Substitutions in a minibinder against an Agathobaculum phage portal protein

The target was a phage portal protein from Agathobaculum, or possibly one domain of it: MGGLSAFMAQNVKKPENIKLVVSDRFVDENGKPIEWEVRCISSEENEVLQRDCIRQIPIPGKRNQYRQAADTVLYGRKLAAACTVFPNLNDAELQDSYHVKCAEDLIVKLLSVPGELAAYIDYLEGMCSPNQSLGDLVDEAKN

The starting minibinder was: SRFREILFDIFMMFMRDLRRSRSRAGDLRLLEEFTRTLRSIRDAVSSGERKEFVEYLIAEFAREVAAR

Structure prediction before any mutation:
Amino acid sequence: MGGLSAFMAQNVKKPENIKLVVSDRFVDENGKPIEWEVRCISSEENEVLQRDCIRQIPIPGKRNQYRQAADTVLYGRKLAAACTVFPNLNDAELQDSYHVKCAEDLIVKLLSVPGELAAYIDYLEGMCSPNQSLGDLVDEAKN
Amino acid sequence: SRFREILFDIFMMFMRDLRRSRSRAGDLRLLEEFTRTLRSIRDAVSSGERKEFVEYLIAEFAREVAAR
């Protein structure tokens, strides 16, 4: 059993969720800012999110012609929805209170103060891809 | 595809830097660096489809810089 034991799925250390205050505007009954609970998505989850954000968009002035576009706004919202464990962005009562129908729209309403959502997404992106090297990515793309 | 995933990862690295930028000169420096980086990839690949995707991302980043 020697050399592969450390790599067995049941023996590998799993990432822990992170607690942080994302916005001071959400306070408990004592007025203390509530911590959010956040997880990293896996590489496989991220690939799905990236795939879901490729859209075909009509080319202005050209009938029946389309281009693919990366919807980076949607990607950031989907990343936030996938990474946010608490508050539960899929909670129906919470969504109803903001008059939205999905987690991606709810996060926009929750973090509506200018800069809040962008800062949260920037944090999530850095947390989920900590070891990427531009040079390594460029080299891989060329080969 | 793996190629598209890599290019998207590069795009998002530059988008993160663009969001942190505090000057127009910094924004334009990022555009120049992104364009140069992606063109080096474009020149290294043989597939027309891959070249088109590279040009698409250059245009998308240029639009993001212009929108700042």

The structures and binding effects described here, however plausible, were computed rather than measured.

The first round put alanine in place of the binder's Phe8 and lysine in place of Arg16, and neither the variant nor the starting design was predicted to be the better binder. Both sites lay on helix 1. Position 8 exchanged the target's Gln50, Ala70 and Tyr75 for Gln68, while position 16 left target Asp122 and only grazed Glu125. New contacts elsewhere in the shifted pose may have offset the losses. The starting design remained the running best.

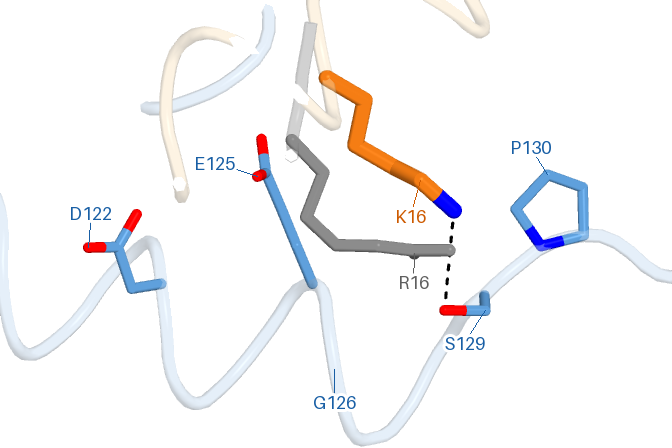
Lysine (orange) in place of Arg16 (gray), with target residues in blue, including Asp122 and Glu125. These views use one predicted model apiece and draw its polar contacts as dashes; only those that persist from model to model count as bonds in the text.

Methionine in place of Phe8 was assessed with alanine in place of Ile41, and the variant was predicted to underperform the running best. It could not be placed reliably on the target. Ile41, on helix 2, had rested against the target's helical Val138, Ala141 and Lys142, which alanine was perhaps too short to cover.

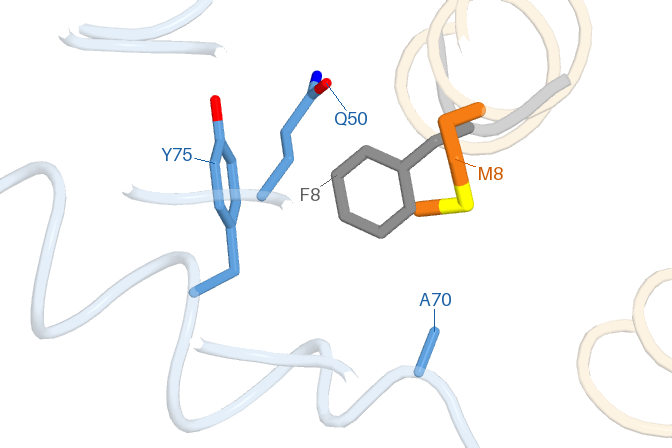
Methionine in place of Phe8, overlaid on the earlier pose, with target Gln50, Ala70 and Tyr75.

Arginine in place of Asp9, aspartate in place of Ser47 and methionine in place of Tyr56 yielded a tighter predicted binder, and all three were kept. Arg9 retained a hydrogen bond to target Gln132 but not to Gln50. Met56, on helix 3, still lay against the target strand at Gln68 and Ala69, without tyrosine's hydrogen bond to the Ala70 backbone. Binder loop position 47 made no lasting contact either way. These contacts did not explain the gain.

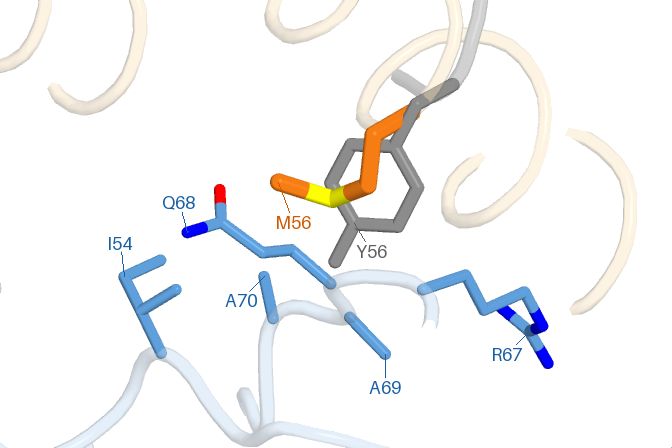
Methionine in place of Tyr56, with target Gln68, Ala69 and Ala70.

Next came valine in place of Ile10, asparagine in place of Arg16 and methionine in place of Arg63. Of the two designs, the running best was the better predicted binder. Asn16 gained a hydrogen bond to target Glu125, and Met63 removed a positive charge beside target Arg67. But the shorter Val10 lost target Val138 while keeping Leu134 and Leu137, which may have outweighed both.

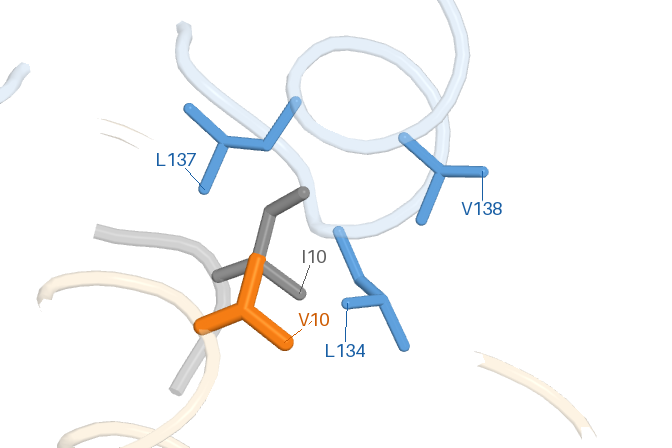
Valine in place of Ile10, with target Leu134, Leu137 and Val138.

With methionine in place of Thr37, tyrosine in place of Ile41 and leucine in place of Glu60, the binder was predicted to fall far short of the running best. No trustworthy pose emerged. Thr37 had skimmed target Leu134 and Val138, and Glu60 had met target Ala69 and Ala70. Larger side chains at both 37 and 41 might have crowded the target helix around Val138.

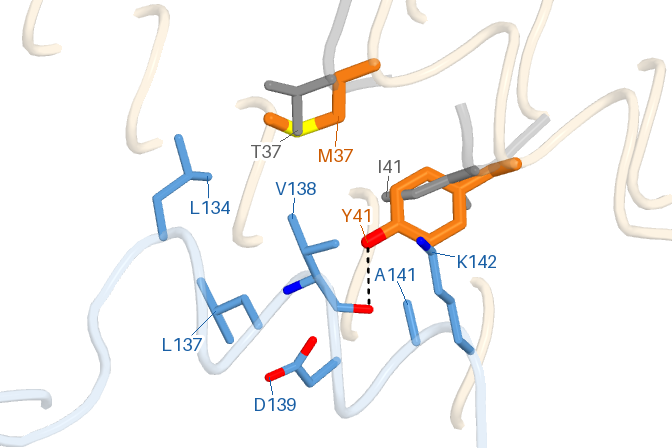
Tyrosine in place of Ile41 and methionine in place of Thr37, with target Leu134, Val138, Ala141 and Lys142.

Lysine in place of Glu5 and glutamate in place of Ser40 gave a looser predicted binder. On charge alone both looked reasonable, since Glu5 had sat near target Glu47 and Ser40 had brushed target Val138 and Lys142. The variant's placement was too uncertain to show why it lost.

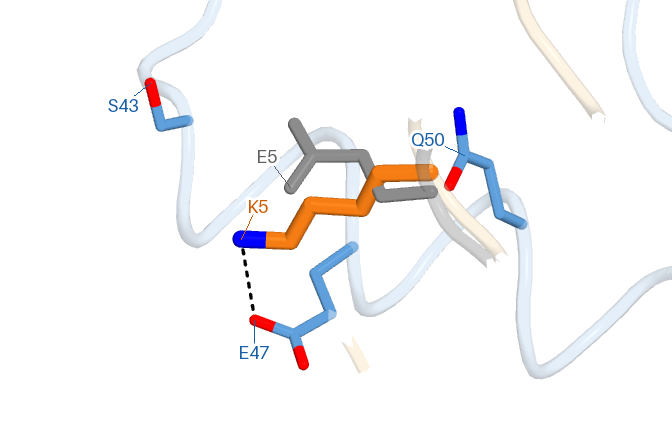
Lysine in place of Glu5, with target Ser43, Glu47 and Gln50.

Between the running best and a variant with leucine in place of both Arg16 and Ile41, the variant was by far the better predicted binder, and it was carried forward. Arg16 had only skirted target Asp122, Glu125 and Gly126, whereas Leu16 settled against target Thr72 and Tyr75, whose methyl group and ring suit a nonpolar partner. Leu41 kept isoleucine's neighbors. The pose shifted, giving binder Arg9 a salt bridge to target Glu47 and moving binder Phe8 from target Gln50 and Tyr75 to Ile54 and Gln68. The contacts pointed to position 16, though neither substitution was tested alone.

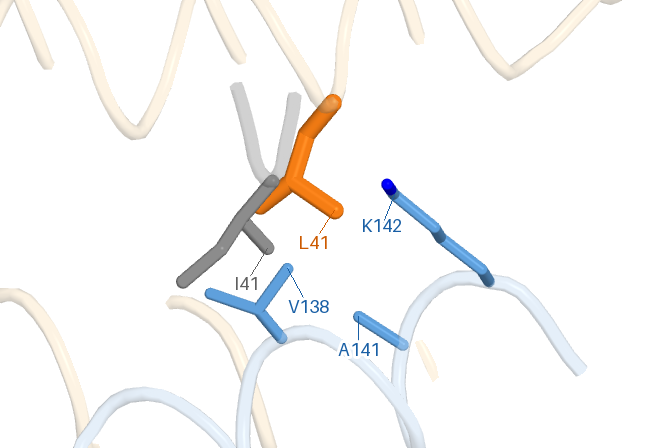
Leucine in place of Ile41, with target Val138, Ala141 and Lys142.

The next round assessed leucine in place of Met15 and phenylalanine in place of both Leu16 and Leu57; predicted binding dropped far below the running best. Phe57 reached target Ala70, but Leu15 lost it, and Phe16 left target Thr72 and Tyr75 for Asp122. The binder moved, breaking its Arg9 salt bridge. Possibly the ring did not fit where Leu16 had.

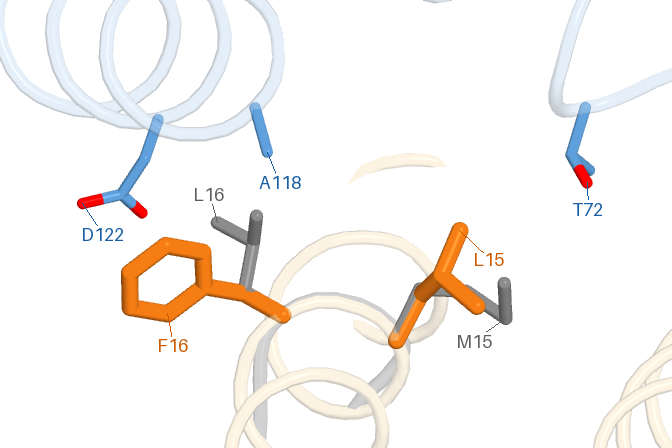
Phenylalanine in place of Leu16 and leucine in place of Met15, with the old binder overlaid on the new pose, near target Thr72, Ala118 and Asp122.

Methionine in place of Leu7 and threonine in place of Ile10 yielded a much looser predicted binder, with no dependable pose. Leu7 had hardly reached target Ala141, but Ile10 had leaned on target Leu134 and Leu137. A smaller, polar residue probably suited those leucines poorly, in keeping with the earlier loss involving Val10.

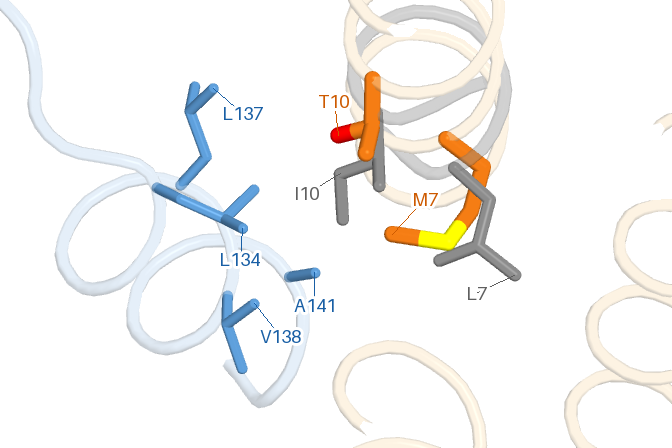
Threonine in place of Ile10 and methionine in place of Leu7, with target Leu134, Leu137, Val138 and Ala141.

Against a variant with tyrosine in place of both Ile6 and Leu16 and lysine in place of Arg20, the running best was predicted to bind far better. Tyr6 kept target Leu137, Glu140 and Ala141, but Lys20 lost the salt bridge to target Glu125. Tyr16, like Phe16, ended up on target Asp122 in a shifted pose lacking the binder's Arg9 salt bridge, again suggesting that a ring was unsuitable there.

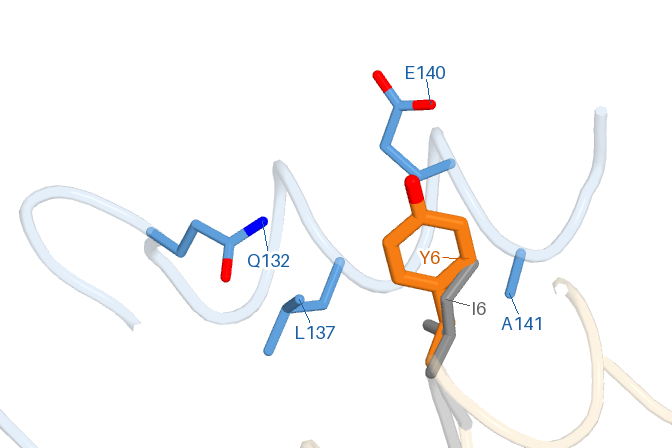
Tyrosine in place of Ile6, with the old binder overlaid on the new pose, near target Leu137, Glu140 and Ala141.

Assessed with tyrosine in place of Arg20 and glutamine in place of Glu60, the binder underperformed the running best in the predictions. Salt bridges to target Glu125 and Arg67 gave way to hydrogen bonds with target Asp122 and the Ala70 backbone, respectively. The pose changed too, so the charge pairs may have helped hold it.

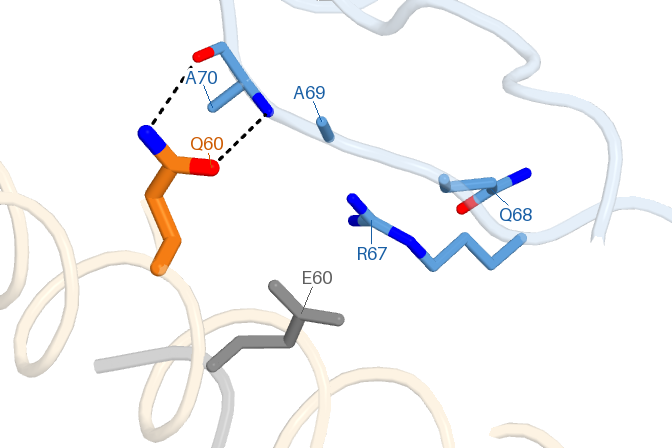
Glutamine in place of Glu60, with target Arg67, Gln68, Ala69 and Ala70.

Histidine in place of Arg9 and isoleucine in place of Leu16 weakened predicted binding. His9 still touched target Leu137 but, shorter and mostly neutral, made no salt bridge to Glu47. Ile16, which branches closer to the backbone, kept target Tyr75 but lost Thr72. Either loss could have mattered, despite new salt bridges from binder Arg19 and Arg20 to target Asp122.

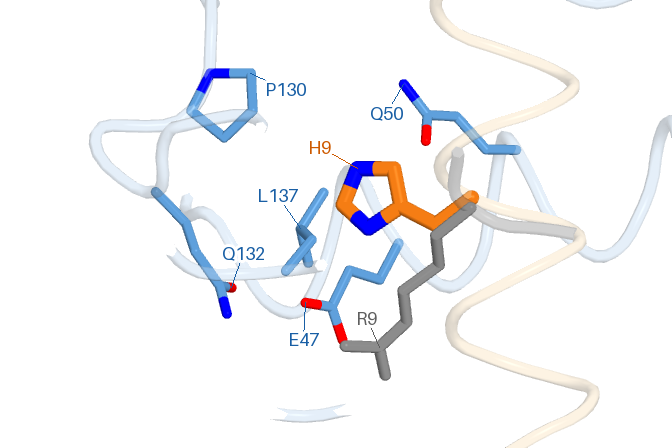
Histidine in place of Arg9, with target Glu47, Gln132 and Leu137.

Leucine in place of Phe8, isoleucine in place of Leu41 and asparagine in place of Glu64 came together. Of the two designs, the variant was the better predicted binder, and it became the running best. Leu8 kept target Ile54 and Gln68, the restored Ile41 kept target Val138, Ala141 and Lys142, and position 64 had no consistent partner before or after. The contacts left the improvement unexplained.

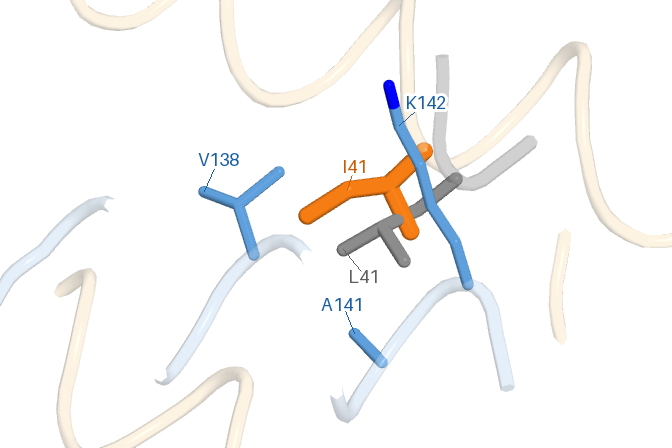
Isoleucine in place of Leu41, with target Val138, Ala141 and Lys142.

A variant with aspartate in place of Ile41 and asparagine in place of Leu57 was predicted to underperform the running best by a wide margin. Asp41 made only glancing contact with target Ala141, Asn57 let go of target Gln68, and the pose shifted. Both substitutions put polar groups where hydrocarbon had met the target, and burying a carboxylate beside target Val138 would probably have been especially costly.

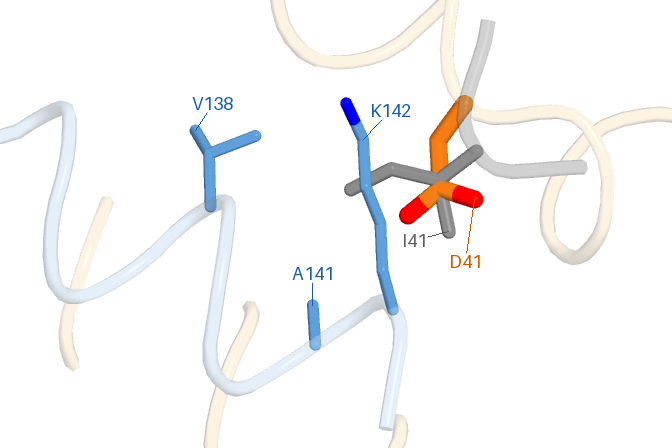
Aspartate in place of Ile41, with target Val138, Ala141 and Lys142.

Threonine in place of Ile6 and phenylalanine in place of Met12 yielded a tighter predicted binder, and both were kept. Thr6 held the same target neighbors, Leu137, Glu140 and Ala141. Phe12 preserved methionine's contacts with target Gln50, Cys53, Ile54 and Ala70 and added Thr72 and Tyr75. The ring plausibly filled this site between the target's helices and strands more fully, although Thr6 may also have contributed.

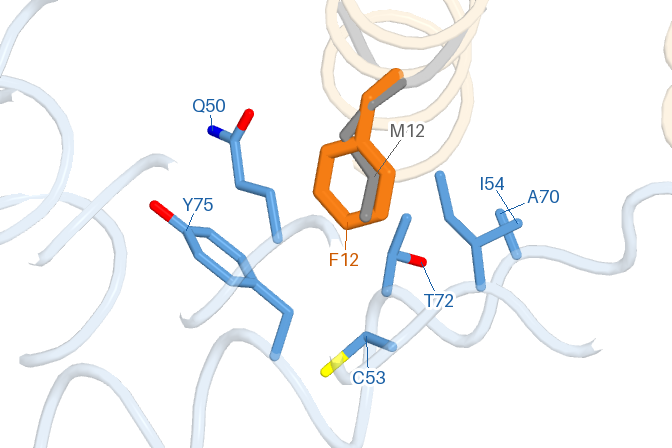
Phenylalanine in place of Met12, with target Gln50, Cys53, Ile54, Ala70, Thr72 and Tyr75.

Threonine in place of Phe12 was paired with tyrosine in place of Leu57, and the running best was much the better predicted binder of the two. Thr12 only just reached target Ile54 and Ala70, and binder Phe11, Met15 and Arg19 lost contacts as well. A hydrogen bond from Tyr57 to the backbone of target Gln68 apparently could not make up for the vacated site.

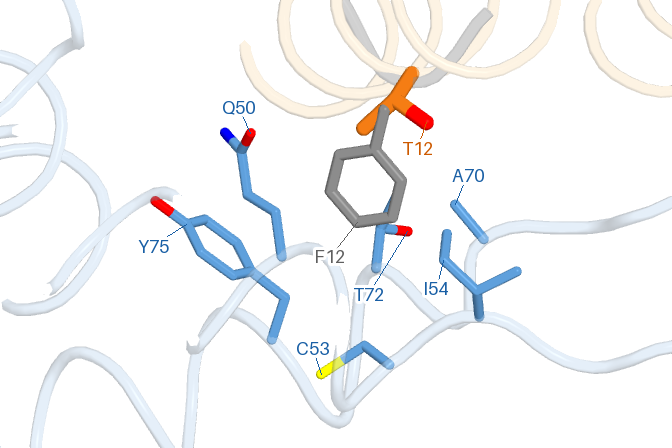
Threonine in place of Phe12, with target Gln50, Cys53, Ile54, Ala70, Thr72 and Tyr75.

The best design overall carried Thr6, Leu8, Arg9, Phe12, Leu16, Asp47, Met56 and Asn64. It had a confidently modelled interface and was predicted to bind far better than the start. Its sequence was: SRFRETLLRIFFMFMLDLRRSRSRAGDLRLLEEFTRTLRSIRDAVSDGERKEFVEMLIAEFARNVAAR

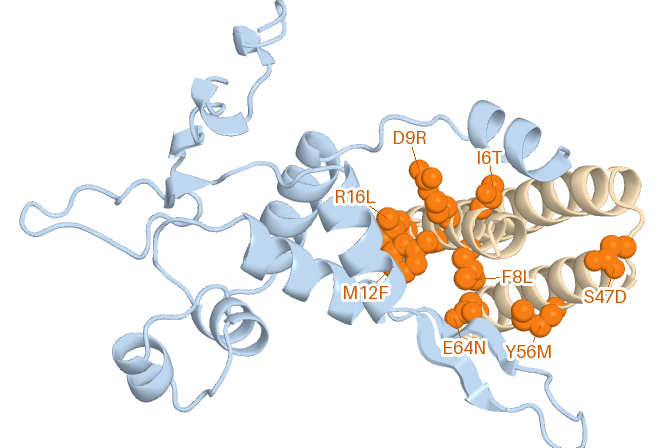
The final complex, with the target pale blue, the binder pale orange and side chains that differ from the start as orange spheres.

The predictions favored a binder that covered two largely nonpolar patches. At the patch around target Ile54, Ala70, Thr72 and Tyr75, they favored phenylalanine at binder position 12, flanked by leucines at 8 and 16. Along the target helix from Leu134 to Lys142, they favored isoleucine at binder position 10 and isoleucine or leucine at 41, with threonine accepted at 6. Around these patches, binder Arg9, Arg20 and Glu60 paired with target Glu47, Glu125 and Arg67, respectively. Because substitutions always came in groups, each preference remained an inference. On that evidence, the things to avoid were aromatic rings at binder position 16, small or polar residues at 10, 12 and 41, and replacements that broke those salt bridges.